# Changes to a minibinder against a bacterial transcriptional repressor

The target was a bacterial transcriptional repressor.

Target sequence: MPELNGEEQQKTRWLDQLKAHGYRMTRPRQAVVEAILGDPTHWRPEQVFERARRTYPNLGLVTVYRTLELLQKLGLIRRVHMERGCRSYTLASQEHSHQLICRDCGRVEEFSECDLLETVERLAKRTGYSIEAHWLELLGRCPACLVAG

Starting binder sequence: GFERMARRSIRRARRALRRARDPRERTALQEAIGSLEALLEPDDVEVKFGLGESQLVQFARALQNAGPDAAQEWKDAIRAVMRAIRHFLRAQ

This is the structural model for those sequences.
Amino acid sequence: MPELNGEEQQKTRWLDQLKAHGYRMTRPRQAVVEAILGDPTHWRPEQVFERARRTYPNLGLVTVYRTLELLQKLGLIRRVHMERGCRSYTLASQEHSHQLICRDCGRVEEFSECDLLETVERLAKRTGYSIEAHWLELLGRCPACLVAG
Amino acid sequence: GFERMARRSIRRARRALRRARDPRERTALQEAIGSLEALLEPDDVEVKFGLGESQLVQFARALQNAGPDAAQEWKDAIRAVMRAIRHFLRAQ
Repeated sequence: MPELNGEEQQKTRWLDQLKAHGYRMTRPRQAVVEAILGDPTHWRPEQVFERARRTYPNLGLVTVYRTLELLQKLGLIRRVHMERGCRSYTLASQEHSHQLICRDCGRVEEFSECDLLETVERLAKRTGYSIEAHWLELLGRCPACLVAG
Repeated sequence: GFERMARRSIRRARRALRRARDPRERTALQEAIGSLEALLEPDDVEVKFGLGESQLVQFARALQNAGPDAAQEWKDAIRAVMRAIRHFLRAQ
């Protein structure tokens, strides 16, 4: 057995979770899951649709949206807000996701910030909440776009 | 407004679906019905907005790619669905 592809392991887990919650593992749903896991941490439904159609040409856009809804309900992906009329998703396995997003070119960069985690912990103590996850998306312009402009 | 328009358009699309034989025409009608049903459900407005905008592009392409022999009932049903989607989007 070759080294297991992390993508293949995650695909199997996701498909198993769908089955365990009573959802049929249809070929269109498999195509959507494969499209999500085969490319970047951040995507729009239309990008998933275009990629999934390469392996399942009869895929409908409603199927993509409903599959994303199911995956979100299962906690496998989460919504990322960017701009008006834009809705993007990322993998929910990142319980602490910190992203810098360039409004000009769309480049996404992950970052790590210890002070934010301390702030979240202080908030949990003050409010009594058990905080299970947080996400931070910072919108701006990347160095390449700043130099060009 | 939108709910009444959407339900009327769904009925028209279902009638056309019963008569359609071309697999592409049938797929487009099923997508059209599903789209309006999704817009009628309680759900996040941003999600519904994205679906509506994207489906307008897909349905416009389907009409453009339809040959002169495509049934008029099919074309009318798709156009009615597109009008309902545009109505939804304008209200946002």

Nothing was measured in the lab: all structures were predicted, and each effect was judged from the computed interface.

## Round 1: p.Ser35Asp

With p.Ser35Asp, in the binder's second helix, predicted binding was weaker. Neither this variant nor the starting binder could be placed reliably on the target, so contacts could not explain the difference. The starting binder remained the parent sequence.

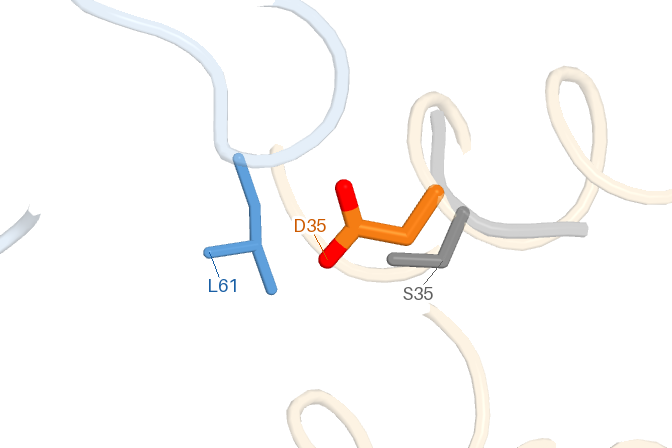
The p.Ser35Asp change near target Leu61, with the old binder superposed on the new pose, the old side chain gray, the new one orange and the target blue. Here and below, any dashes link polar atoms that lie close in one sampled model; a bond that most other predictions lack is treated as absent in the text.

## Round 2: p.Val47Leu

The change p.Val47Leu, in helix 3, improved the modelled interface greatly. The binder now took up a defined position, with Leu47 nestled against target Tyr65, Leu68, Glu69 and Tyr89. Leucine reaches further than valine and suits a helix better, and either property may have helped it fill this largely hydrophobic patch. The change was carried forward.

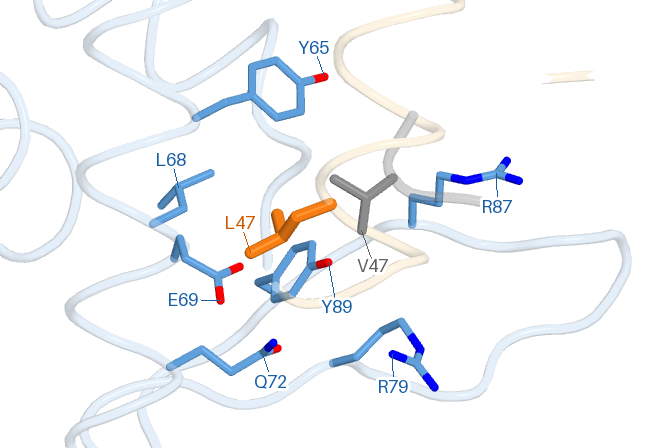
The p.Val47Leu change among target Tyr65, Leu68, Glu69, Tyr89 and their neighbours.

## Round 3: p.Ala38Phe

Predicted binding was stronger with p.Ala38Phe, in helix 2. Alanine had only grazed target Arg66, whereas the ring lay against target Tyr65, Arg66 and Glu69. Elsewhere, binder Asp43 and Asp44 lost contact with target Glu69, binder Glu41 came close to that like charge, and binder Ser54 lost a hydrogen bond to target Tyr65. The added packing apparently outweighed these costs, and Phe38 joined the parent sequence.

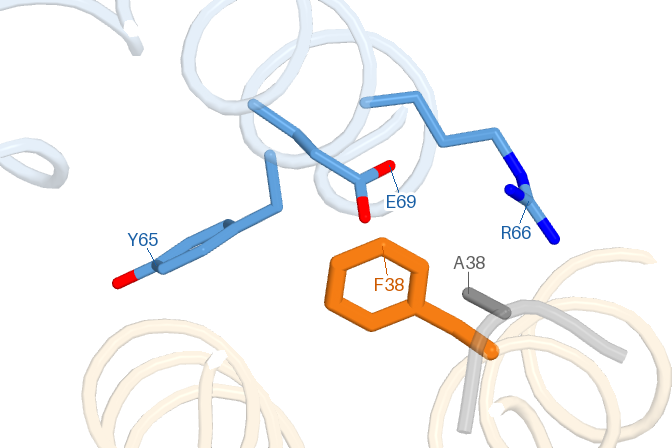
The p.Ala38Phe change beside target Tyr65, Arg66 and Glu69.

## Round 4: p.Phe49Tyr

In helix 3, p.Phe49Tyr left predicted binding essentially unchanged. Phenylalanine had rested against target Arg87, which tyrosine hardly reached, and the backbone of binder Gly50 lost its hydrogen bond to target Tyr65. Neither loss seemed to cost much, but the hydroxyl offered no advantage and Phe49 stayed.

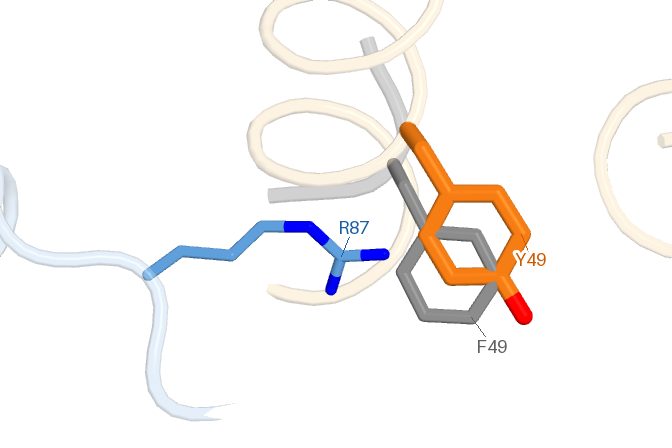
The p.Phe49Tyr change next to target Arg87.

## Round 5: p.Leu47Glu

The modelled interface deteriorated sharply with p.Leu47Glu. Glutamate exchanged leucine's packing in the hydrophobic patch for a salt bridge to target Arg79 and a hydrogen bond to target Tyr89. Nearby contacts shifted too, with binder Phe38 leaving target Glu69 and binder Asp44 losing its hydrogen bond to target Gln72. The new polar interactions probably could not repay the lost packing and the cost of desolvating a charge. Leu47 was retained.

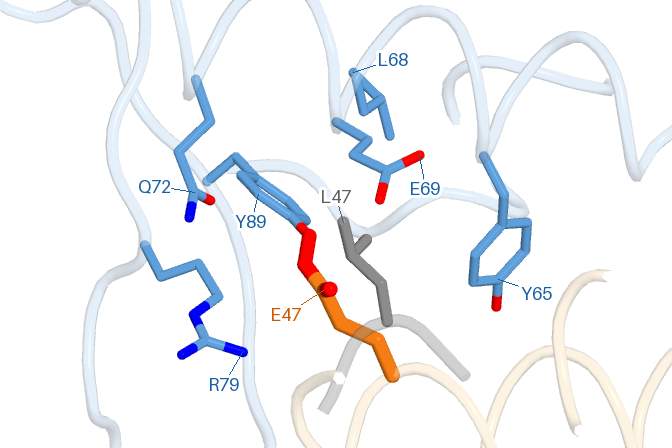
The p.Leu47Glu change with target residues including Tyr65, Arg79 and Tyr89.

## Round 6: p.Ser35Leu

With p.Ser35Leu, in helix 2, predicted binding was much weaker. Serine had merely brushed target Val62, yet with leucine the binder no longer had a reliable placement. Since aspartate had also fared worse, this position may need a small side chain, although the contacts did not establish why. The change was discarded.

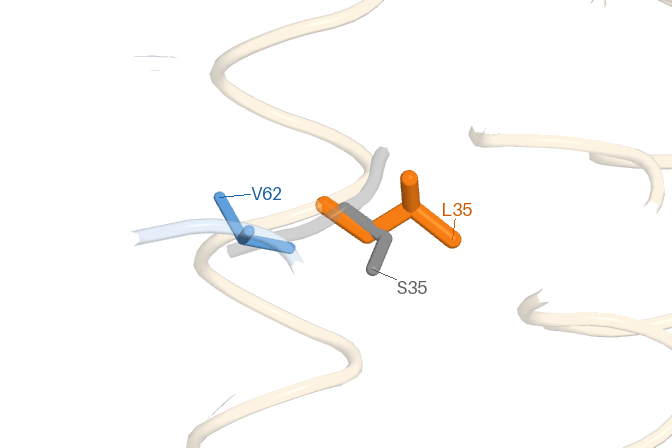
The p.Ser35Leu change near target Val62.

## Round 7: p.Pro42Ser

The change p.Pro42Ser, in the loop between helices 2 and 3, improved the modelled interface. Proline had made no lasting contact, while serine formed a hydrogen bond to target Glu69. Binder Glu41 also ceased to sit close to that carboxylate. The gain could have come from the new bond, reduced repulsion or a less constrained loop, and Ser42 entered the parent sequence.

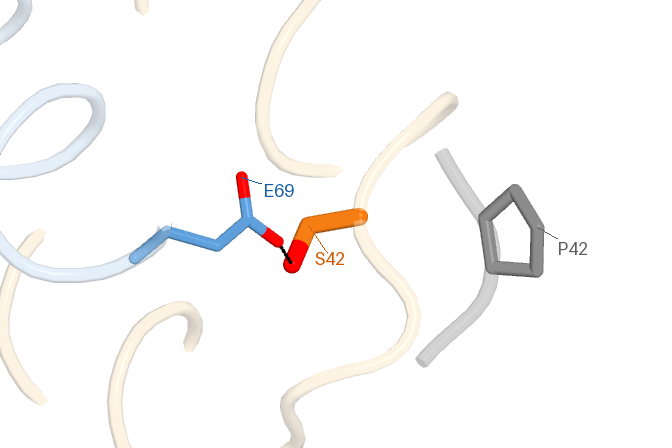
The p.Pro42Ser change beside target Glu69, with the old binder superposed on the new pose.

## Round 8: p.Thr27Phe

Predicted binding held level with p.Thr27Phe, in helix 2. Threonine had no regular partner on the target, and the ring reached target Gly60. However, binder Leu51 came away from target Val62, and binder Ser54 lost a hydrogen bond to target Glu46. Gain and losses may have cancelled, and Thr27 was kept.

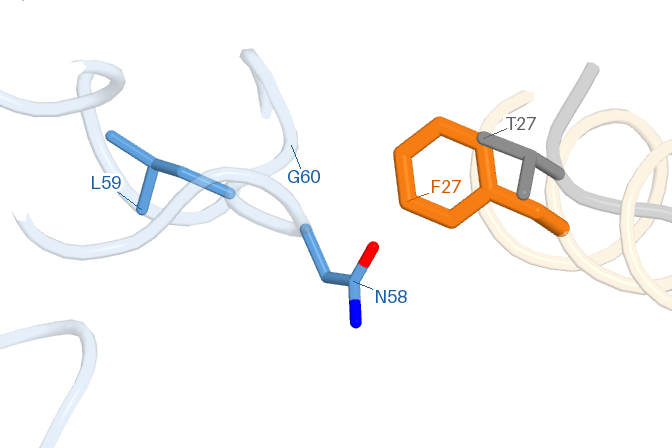
The p.Thr27Phe change by target Asn58, Leu59 and Gly60.

## Round 9: p.Phe49Ile

The change p.Phe49Ile made no appreciable difference to the modelled interface. In the current parent sequence, Phe49 no longer touched the target consistently, and isoleucine did not either. Together with the tyrosine result, this suggested a peripheral position on helix 3. The change was not adopted.

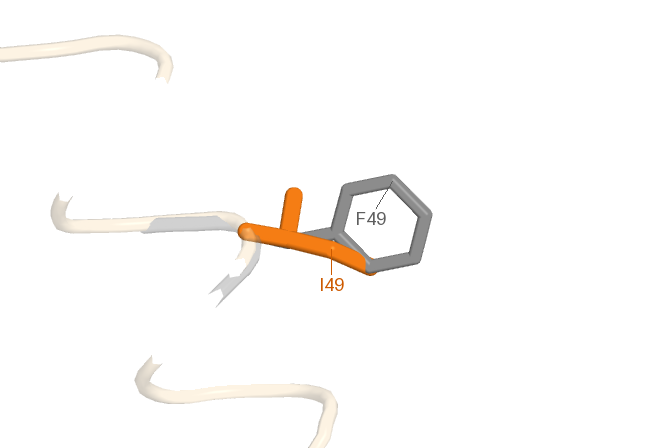
The p.Phe49Ile change, with no target residue near enough to be drawn.

## Round 10: p.Leu47Met

With p.Leu47Met, predicted binding was about the same. Methionine covered target Tyr65, Leu68, Glu69 and Tyr89 as leucine had, and extended to target Gln72. A flexible hydrophobic chain evidently served the patch comparably, with no benefit from its longer reach. The parent sequence kept leucine.

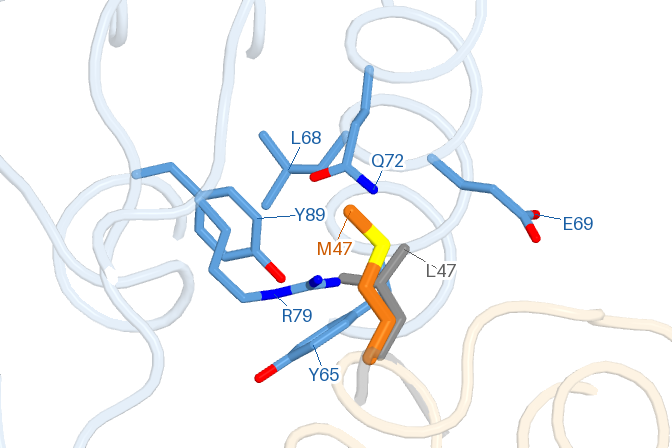
The p.Leu47Met change amid target Tyr65, Leu68, Glu69, Gln72, Arg79 and Tyr89.

## Round 11: p.Glu53Phe

The modelled interface was no better or worse for p.Glu53Phe, in helix 3. Glutamate had formed a salt bridge with target Arg87, and phenylalanine found no stable contact to replace it. That bridge probably contributed little, as is common for ion pairs exposed to water. Glu53 stayed in place.

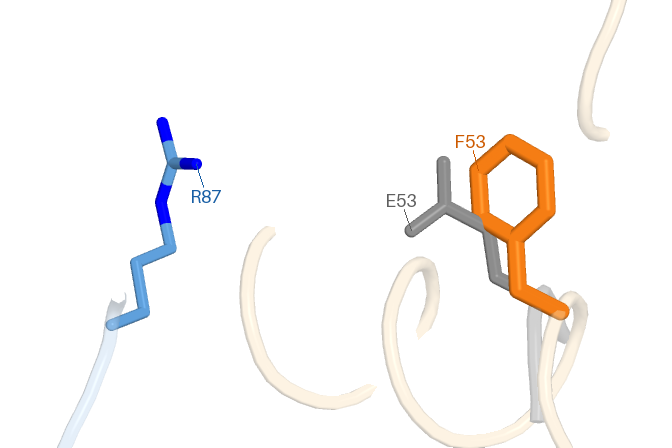
The p.Glu53Phe change near target Arg87.

## Round 12: p.Gly34Ser

In helix 2, p.Gly34Ser had little effect on predicted binding. Glycine had made glancing contact with target Val62 and Arg66, whereas serine sat more closely against Val62. There appeared to be room for a small side chain but no reward for this one, and Gly34 remained.

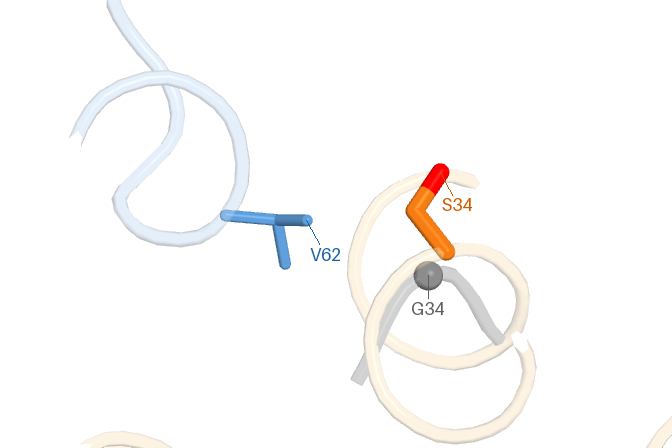
The p.Gly34Ser change beside target Val62.

## Round 13: p.Phe38Glu

Predicted binding became far weaker with p.Phe38Glu. The ring's packing against target Tyr65, Arg66 and Glu69 gave way to a salt bridge with Arg66, which put the new carboxylate near the negative Glu69. Binder Glu41 lost its own bridge to target Arg66, and binder Asp44 its hydrogen bond to target Gln72, although binder Ser54 regained one to target Tyr65. In effect, one salt bridge replaced another, so lost packing and charge repulsion were the likely causes. Phe38 was retained.

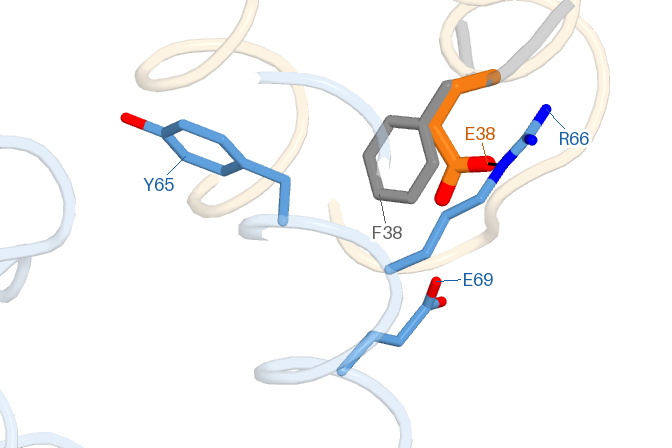
The p.Phe38Glu change facing target Tyr65, Arg66 and Glu69.

## Round 14: p.Leu47Phe

The change p.Leu47Phe left the modelled interface about as good as before. Like methionine, phenylalanine preserved leucine's contacts and added target Gln72. The patch thus seemed to accept various hydrophobic shapes larger than valine. Leucine stayed in the parent sequence.

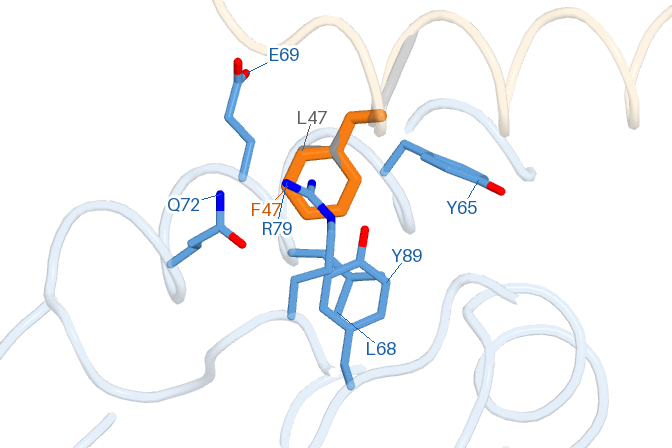
The p.Leu47Phe change among target Tyr65, Leu68, Glu69, Gln72, Arg79 and Tyr89.

## Round 15: p.Glu46Val

Predicted binding hardly moved with p.Glu46Val, in the binder's third helix. Glutamate had leaned against target Arg79 without forming a salt bridge, and valine kept that contact while also reaching target Cys86. The charge therefore looked dispensable, but the change was not carried forward.

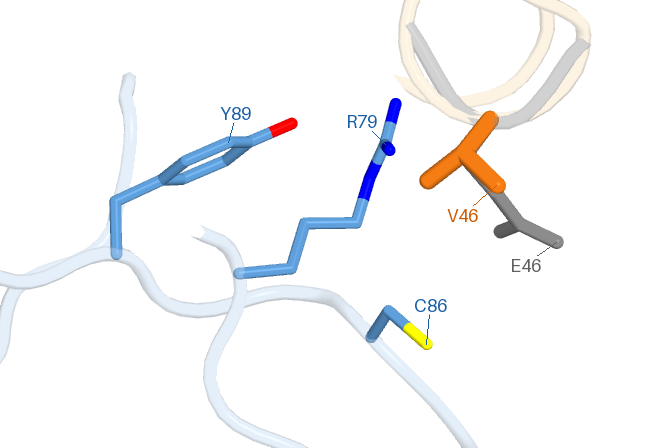
The p.Glu46Val change near target Arg79, Cys86 and Tyr89.

## Round 16: p.Glu31Ser

With p.Glu31Ser, in helix 2, the modelled interface deteriorated. Glutamate had lain along target Gly60 and Val62 and hydrogen-bonded to the backbone of target Leu61 and Val62. Those backbone groups sat at the start of a helix, where free amides make good partners for a carboxylate. Serine only skimmed Val62, presumably being too short to cap that helix, so Glu31 was kept.

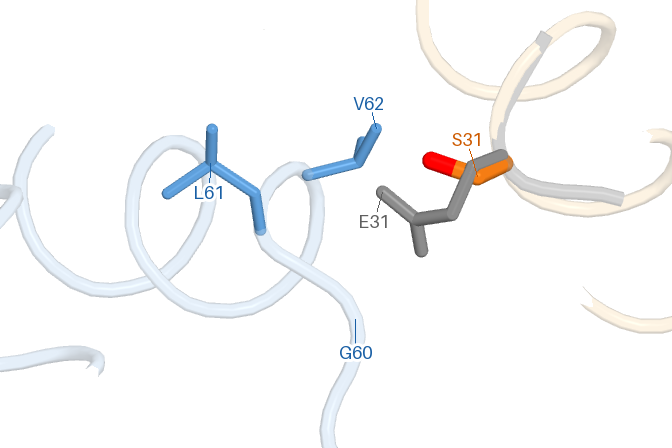
The p.Glu31Ser change by target Gly60, Leu61 and Val62.

## The final design: p.Ala38Phe + p.Pro42Ser + p.Val47Leu

The best design overall carried p.Ala38Phe + p.Pro42Ser + p.Val47Leu. Its interface was modelled with confidence, and its predicted binding was far stronger than that of the starting binder.

Final binder sequence: GFERMARRSIRRARRALRRARDPRERTALQEAIGSLEFLLESDDVELKFGLGESQLVQFARALQNAGPDAAQEWKDAIRAVMRAIRHFLRAQ

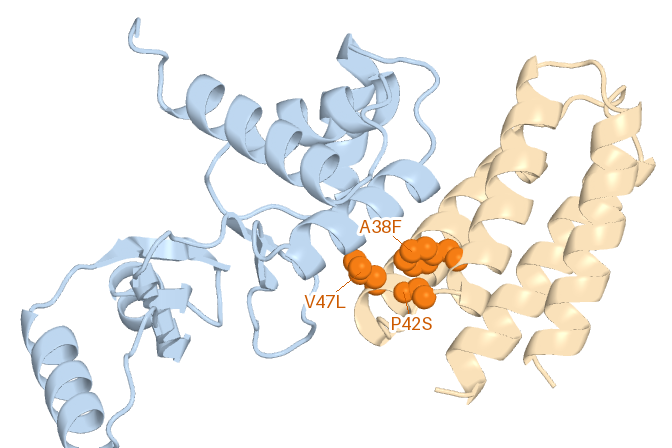
The whole final complex, with the target pale blue, the binder pale orange and the side chains from p.Ala38Phe + p.Pro42Ser + p.Val47Leu as orange spheres.

Above all, the predictions favored hydrophobic packing around target Tyr65 and Glu69. Binder position 47 did best with leucine, methionine or phenylalanine, each also reaching target Leu68 and Tyr89, and position 38 with a phenylalanine ring that also lay against target Arg66. Around this core they favored well-placed hydrogen bonds, from binder Glu31 to the backbone of target Leu61 and Val62, and from binder Ser42 to target Glu69. Binder positions 27, 34, 46, 49 and 53 tolerated the changes tried without gaining from them.

The predictions argued against shortening binder Glu31 to serine or enlarging binder Ser35 to aspartate or leucine. They also strongly disfavored glutamate at binder positions 38 and 47, where even a salt bridge to a target arginine did not make up for the hydrophobic side chain.